Reshaping a minibinder against 8-oxo-dGTP diphosphatase

The target was an 8-oxo-dGTP diphosphatase from Actinomycetes: MSHDLDTCVVAAAIVDDFQRPRRLLAARRTHPAELSGWWELPGGKVDGAESPVDALHRELKEELGIGAELGAEISGPADGLWPLRPGLVMRVWWAMIIEGSPEPLQDHDRICWLGPSEWLNVPWLPSDTAVIAHIIDARRSGSVDHTPDST

The starting design was a 65-residue minibinder with two helices: QDDDDEDDAMEFIEMMLEQMYYAFEAILEKIRSTKDDESRRLLMRVMRQQFKRFFEKILKKLRKQ

Folding the sequences together gives this model.
């Protein structure tokens, strides 16, 4: 039995470039009322028998009206996964838009391109904050193996 | 009436605590593995901001009661 099919949320870190990402797309939630106004990486739950990658493509089309190229998966601390609560995990991919222009069509009321020093400038959901914290260090040097900038 | 508001607030607090637990665990792991002092300070600021947001949401929920 595959644990990545229990209950899995997929999300995209949508950027302008896979090698040196400078801009990141954030989306503001409208549901449920308790989470309205918090920001997240766009995505959603995997439905039925679809693969996580297929689910992510579907969610990006539904929520933002875009087609995307997926880059590498951004591995979380729990065997590559990002735990959200017992029985619920998230998987995250780098992505770039290859078709369309993003609009908040569903589940979001606002989107924002965050610039090079702004990736933490919205009130991210706690789980998404962990993802951003993980990737912001790698972004500074252009690779996960690179030492971040000295000040 | 007060009971209904308190039950909703407790549900929200529990949901946020679960998400905060996993998020902070991941951020703390990153802090432990980060060599750069500037990156470590940034991650600590991230944690402080999330605590502030979390407690402000909790306080707002409880004040409605």
């Amino acid at each position: 039995m595959s644990h990545d099919l229990d209950t899995c949320v997929v999300a995209a870190a949508i950027v302008d470039d896979f090698q040196r990402p400078r801009r990141l797309l954030a989306a503001r939630r409208t549901h449920p009322a308790e989470l309205s106004g918090w920001w997240e990486l766009p995505g959603g739950k995997v439905d039925g028998a679809e693969s996580p990658v297929d689910a992510l493509h579907r969610e990006l089309k539904e929520e933002l009206g875009i087609g995307a190229e997926l880059g590498a998966e951004i591995s979380g601390p729990a065997d590559g996964l990002w735990p959200l609560r017992p029985g619920l995990v998230m998987r995250v991919w780098w992505a770039m838009i290859i078709e369309g222009s993003p609009e908040p069509l569903q589940d979001h009321d606002r989107i924002c391109w965050l610039g090079p020093s702004e990736w933490l400038n919205v009130p991210w959901l706690p789980s998404d904050t962990a993802v951003i914290a993980h990737i912001i260090d790698a972004r500074r040097s252009g690779s996960v193996d690179h030492t971040p900038d000295s000040t | 009436q007060d009971d209904d508001d308190e039950d909703d607030a407790m549900e929200f607090i529990e949901m946020m605590l679960e998400q905060m637990y996993y998020a902070f665990e991941a951020i703390l792991e990153k802090i432990r593995s980060t060599k750069d002092d500037e990156s470590r300070r940034l991650l600590m600021r991230v944690m402080r901001q999330q605590f502030k947001r979390f407690f402000e949401k909790i306080l707002k929920k409880l004040r409605k009661q």

The site on the target centred on the stretch from Leu120 to Ala130. Glu34, Leu35, Trp38 and a strand carrying Pro83, Leu84 and Arg85 flanked it, and a helix led onward past Ala133 to Asp137 and Arg140. All structures and outcomes here came from computational predictions of the interface, not from measurements. Each step was built on and compared with the reference, the best design so far.

The first step put tyrosine in place of the binder's Met20, which touched the target's Pro126, and leucine in place of Tyr22, which lay along the target's Pro83, Leu84 and Arg85. The pair was computed to be unfavorable. The binder could no longer be placed reliably, leaving no contacts to explain why.

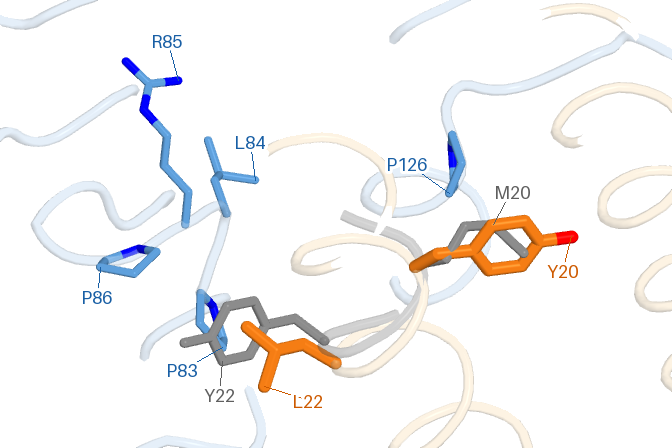
Tyrosine in place of Met20 and leucine in place of Tyr22, with old side chains gray, new ones orange, and the target's Pro83 to Pro86 and Pro126 blue. In every panel, a dashed line is a polar contact in that particular model; the text follows the consensus of the predictions, so the two can differ.

Next came isoleucine in place of that same Tyr22, with serine in place of Leu42, a neighbour of the target's Leu120. This too was computed to be unfavorable, and no dependable complex emerged. A branched aliphatic side chain may cover the target's strand less well than a flat ring, though the serine could also be responsible.

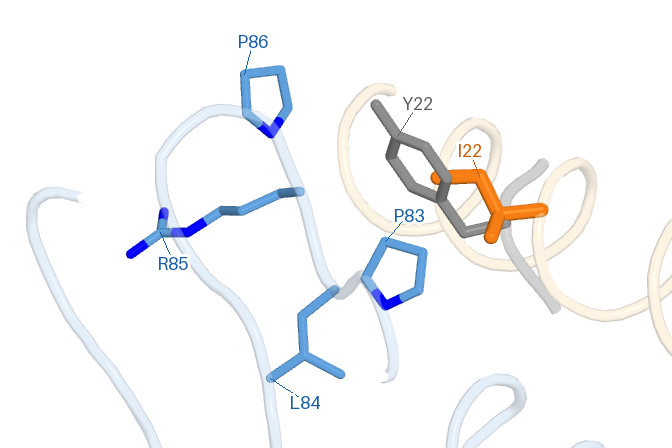
Isoleucine in place of Tyr22, beside the target's Pro83 to Pro86.

Step three tried phenylalanine in place of Tyr22 and glutamate in place of Gln50, which hydrogen-bonded to the target's Thr129 and Trp124 backbone. The computed effect was about neutral, and the reference stayed. Phenylalanine kept the strand contacts, suggesting that the ring mattered more than its hydroxyl. Glutamate held on to Thr129 but lost the backbone bond.

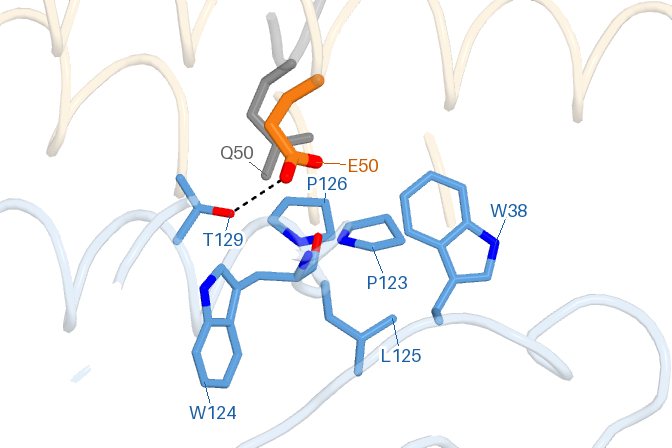
Glutamate in place of Gln50, near the target's Trp124 and Thr129.

Step four introduced arginine in place of Asp8 and lysine in place of Gln49, two binder residues without a consistent target partner. The result was computed to be strongly favorable and became the reference. Arg8 formed a salt bridge with the target's Glu34, and Lys49 rested against the target's Leu120. Trading a negative charge for a positive one near a glutamate probably helped, as may lysine's long hydrocarbon stem, but their shares could not be separated.

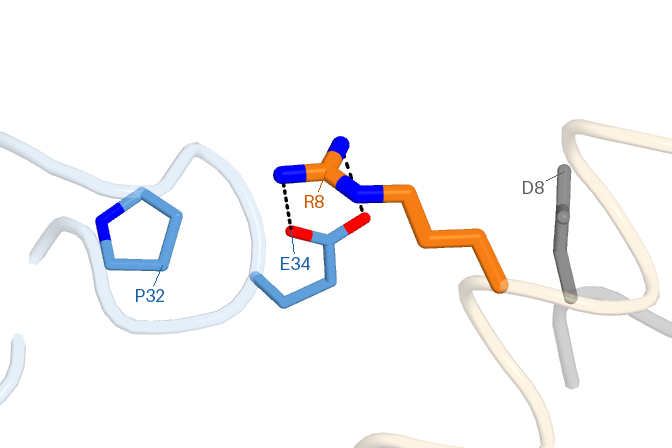
Arginine in place of Asp8, with the target's Pro32 and Glu34.

In that reference, the binder's Leu42 lay against the target's Ile136 and Asp137, and Gln50 retained its hydrogen bonds. Glutamate in place of Leu42, together with aspartate in place of Gln50, was computed to be unfavorable. Glu42 gained a salt bridge to the target's Arg140, but Asp50 only grazed the target's Val122 and Thr129, and the binder's Arg8 lost its bridge. Aspartate was probably too short to bond as glutamine had.

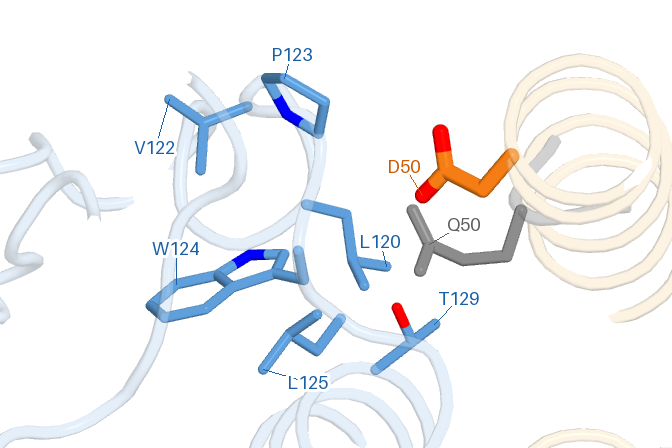
Aspartate in place of Gln50, near the target's Val122, Trp124 and Thr129.

Step six set glycine in place of Lys49 and leucine in place of Lys57, which had met the target's Leu120 and Trp38, respectively. The computed outcome was strongly unfavorable. Leu57 still reached Trp38, but Gly49 had no side chain to offer Leu120, and the binder's Arg8 again lost its salt bridge. Glycine's flexibility may also have weakened the helix.

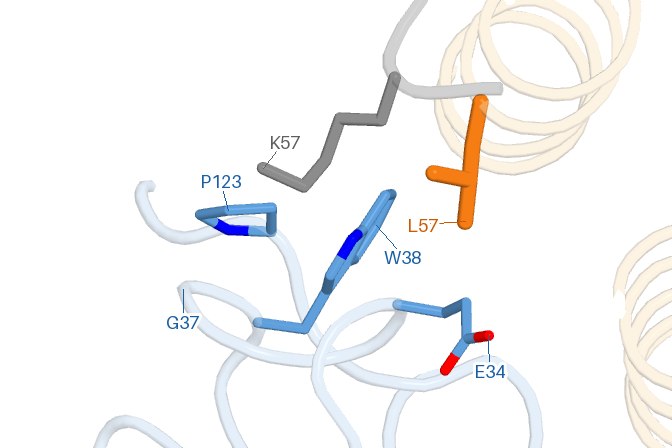
Leucine in place of Lys57, beside the target's Trp38 and Pro123.

The binder's Ala23 sat against the target's Thr129 and Ala130, and Leu43 against the target's Ala133. Leucine in place of Ala23 and phenylalanine in place of Leu43 were computed to be unfavorable by a wide margin. Both kept their partners, and Leu23 added the target's Pro126, yet contacts with the target's Pro32, Leu35 and Arg85 were lost elsewhere. Extra bulk in a close-fitting region may have shifted the first helix.

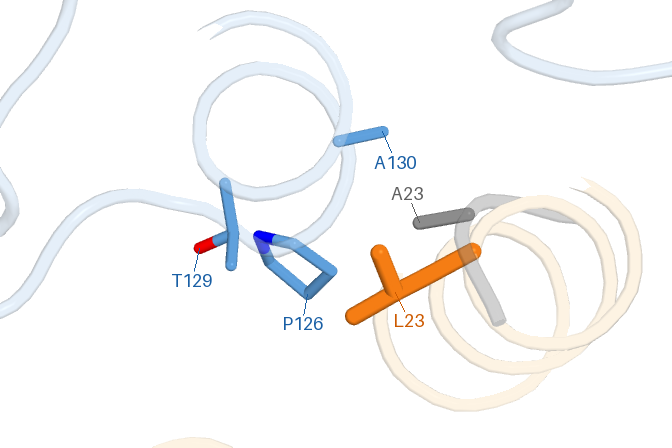
Leucine in place of Ala23, with the target's Pro126, Thr129 and Ala130.

Step eight used tyrosine in place of Arg8, the partner of the target's Glu34, and glutamine in place of Glu18, which touched the target's Arg85 and Pro86. Together they were computed to be unfavorable. Gln18 kept the same neighbours, whereas Tyr8 merely brushed Glu34. The missing salt bridge was a likely cause, although removing a negative charge near Arg85 could have contributed.

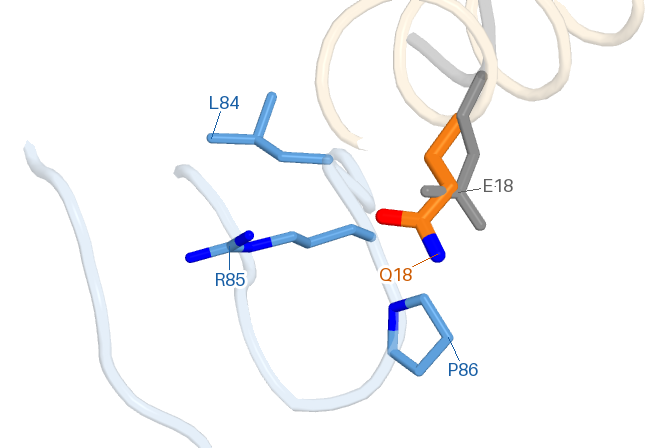
Glutamine in place of Glu18, alongside the target's Leu84, Arg85 and Pro86.

Glutamate in place of Met16 was then combined with asparagine in place of Asp36. The methionine had nestled among the target's Leu35, Trp38 and Pro126, while the aspartate, in the binder's loop, formed a salt bridge with the target's Arg140. This step was computed to be strongly unfavorable and gave no trustworthy binding arrangement. Putting a charge in a hydrophobic patch and removing one from an ion pair were both plausible costs.

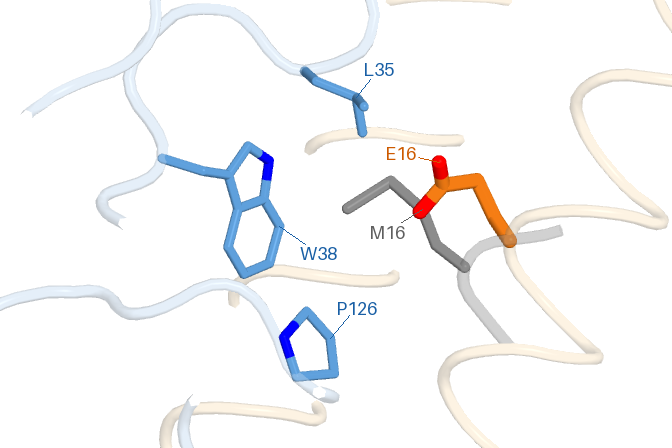
Glutamate in place of Met16, with the target's Leu35, Trp38 and Pro126.

Step ten brought histidine in place of Phe12, which covered the target's Pro32, Glu34 and Leu35, and threonine in place of Ala23, opposite the target's Thr129 and Ala130. The mutations were computed to be highly unfavorable, and the binder's position became uncertain. A more polar ring or a crowded, branched threonine might explain this, but there were no contacts to check.

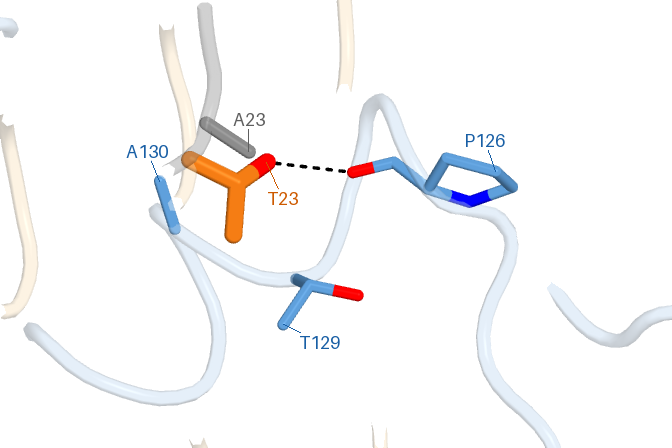
Threonine in place of Ala23, near the target's Pro126, Thr129 and Ala130.

Step eleven put tyrosine in place of Phe12, over that same patch, and leucine in place of Lys49, beside the target's Leu120. The combination was computed to be favorable, so both mutations joined Arg8 in the reference. Each new residue kept its predecessor's partners, so the contacts did not explain the gain. Leucine may simply be a better hydrophobic match for Leu120, though the tyrosine could equally have helped.

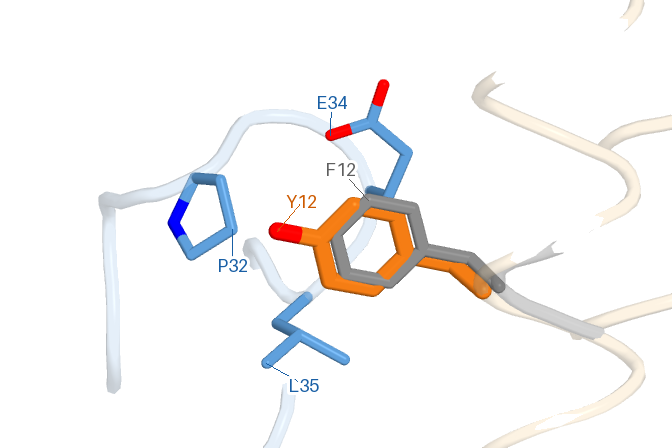
Tyrosine in place of Phe12, beside the target's Pro32, Glu34 and Leu35.

Serine in place of Thr34, a binder loop residue with no lasting target contact, came with asparagine in place of Gln50, which bonded to the target's Trp124 backbone and Thr129. The computed effect was strongly unfavorable. Ser34 remained unengaged, Asn50 kept only Thr129, and the binder's Tyr12 slipped away from the target's Pro32 and Leu35. Shortening the side chain at position 50 seemed the likelier cause.

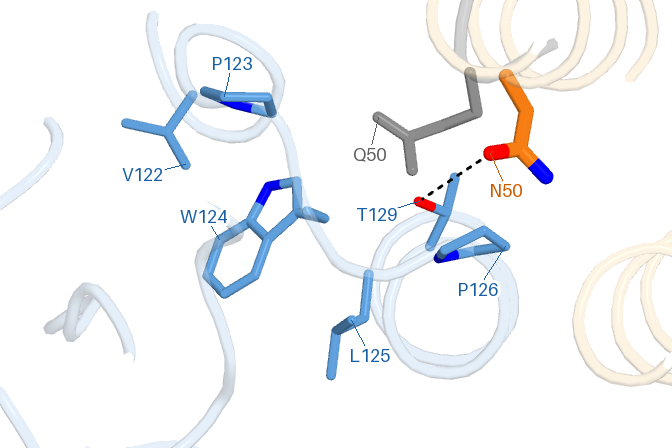
Asparagine in place of Gln50, with the target's Val122 to Pro126 and Thr129.

Step thirteen tested threonine in place of Glu18, next to the target's Arg85 and Pro86, and leucine in place of Lys30, which only skimmed the target's Asp137. It was computed to be highly unfavorable. Thr18 lost Pro86, Leu30 found the target's His134, and the binder's Ala23 parted from the target's Thr129 and Ala130. Each mutation removed a charge near an opposite one, which may have outweighed new hydrogen bonds elsewhere.

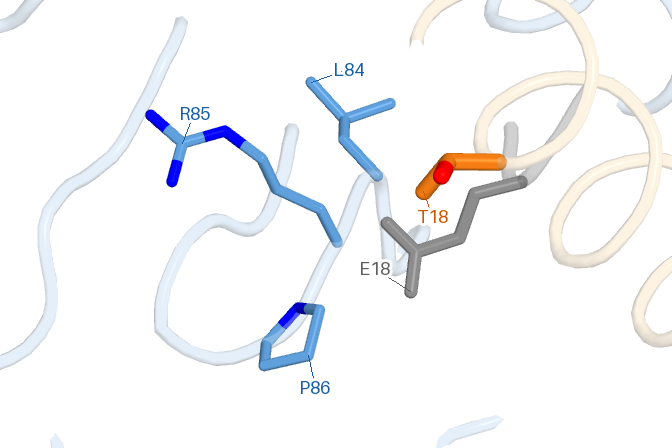
Threonine in place of Glu18, near the target's Leu84, Arg85 and Pro86.

The binder's Arg8 paired with the target's Glu34, and Met16 spanned the target's Leu35 and Pro126. With histidine in place of Arg8 and isoleucine in place of Met16, the computed result was unfavorable. His8 made no consistent contact, and Ile16 reached only Pro126. Both probably lacked the necessary length, and histidine is also mostly uncharged at neutral pH.

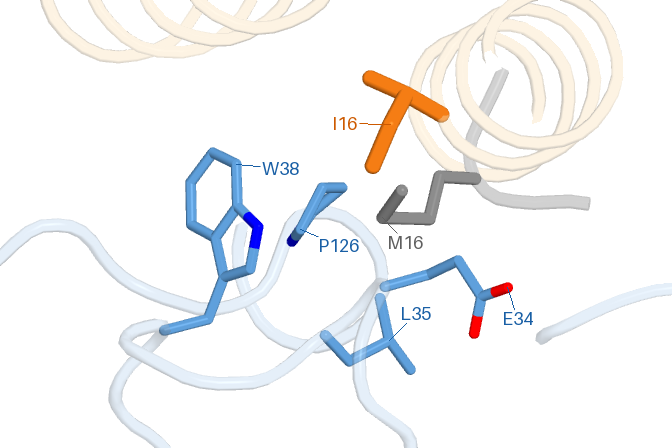
Isoleucine in place of Met16, with the target's Leu35, Trp38 and Pro126.

Asparagine in place of Gln50, the partner of the target's Trp124 and Thr129, appeared again, now with arginine in place of Lys64, which had no regular target contact. This pairing was computed to be strongly unfavorable. Arg64 found no partner, while Asn50 bonded to Thr129 and touched the target's Pro126 but lost Trp124. Two large setbacks with different, noncontacting companions pointed toward the asparagine, although it was never tested alone.

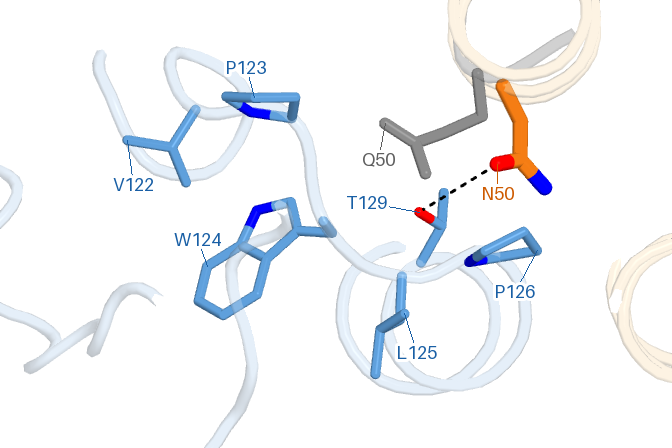
Asparagine in place of Gln50, beside the target's Trp124, Pro126 and Thr129.

Step sixteen put aspartate in place of Arg53 and leucine in place of Lys57. The arginine had hydrogen-bonded to the target's backbone at Leu120 and Val122, the lysine had leaned on the target's Trp38, and both touched its Pro123. The change was computed to be unfavorable by a large margin, with no reliable placement of the binder. Aspartate is short and cannot donate hydrogen bonds as arginine does, which may account for part of the loss.

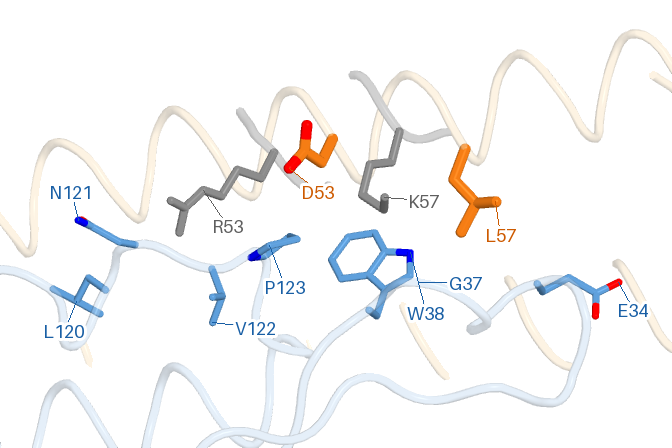
Aspartate in place of Arg53 and leucine in place of Lys57, with the target's Trp38 and Leu120 to Pro123.

Step seventeen introduced valine in place of Met16 and tryptophan in place of Met20. Both methionines touched the target's Pro126, and Met16 also reached its Leu35. The pair was computed to be strongly unfavorable, and the complex was too uncertain to interpret. Valine may have left a gap, or tryptophan may have crowded the proline.

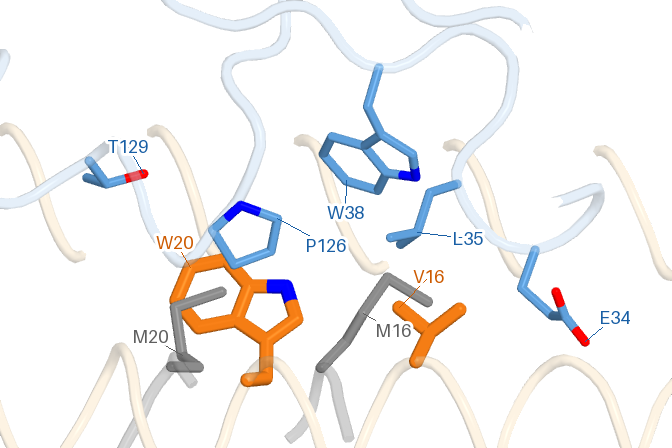
Valine in place of Met16 and tryptophan in place of Met20, near the target's Leu35, Trp38 and Pro126.

The best design overall came from step eleven, carrying arginine in place of Asp8, tyrosine in place of Phe12 and leucine in place of Gln49. Against the starting design, these were together computed to be strongly favorable, and the interface was predicted with confidence.

Its sequence was: QDDDDEDRAMEYIEMMLEQMYYAFEAILEKIRSTKDDESRRLLMRVMRLQFKRFFEKILKKLRKQ

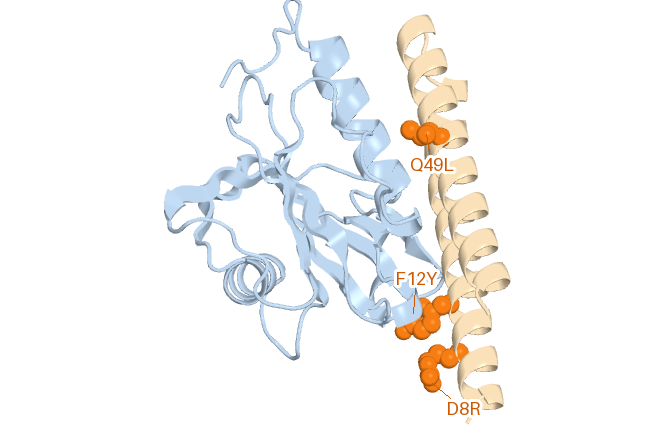
The whole final complex, with the target pale blue, the binder pale orange and the side chains that differ from the start as orange spheres.

Because mutations came in pairs, the preferences at single positions remain inferences. On the binder's first helix, the predictions favored a long, positive side chain at position 8 for the target's Glu34, tyrosine or phenylalanine at 12 over its Pro32 and Leu35, and flexible methionines at 16 and 20 around its Pro126. They also favored glutamate at 18 and an aromatic ring at 22 along the target's Pro83 to Pro86, with a small alanine at 23 facing its Thr129 and Ala130.

On the second helix, the predictions favored leucine at 49 against the target's Leu120, a polar side chain of glutamine's length at 50 for its Thr129, arginine at 53 for its backbone, and lysine at 57 beside its Trp38. Acidic residues at binder positions 36 and 38 complemented the target's Arg140. The predictions disfavored designs that shortened the side chains at 16, 50 or 53, added bulk at 20 or 23, gave up the ring at 22, put glycine at 49, or removed charges that faced opposite charges on the target.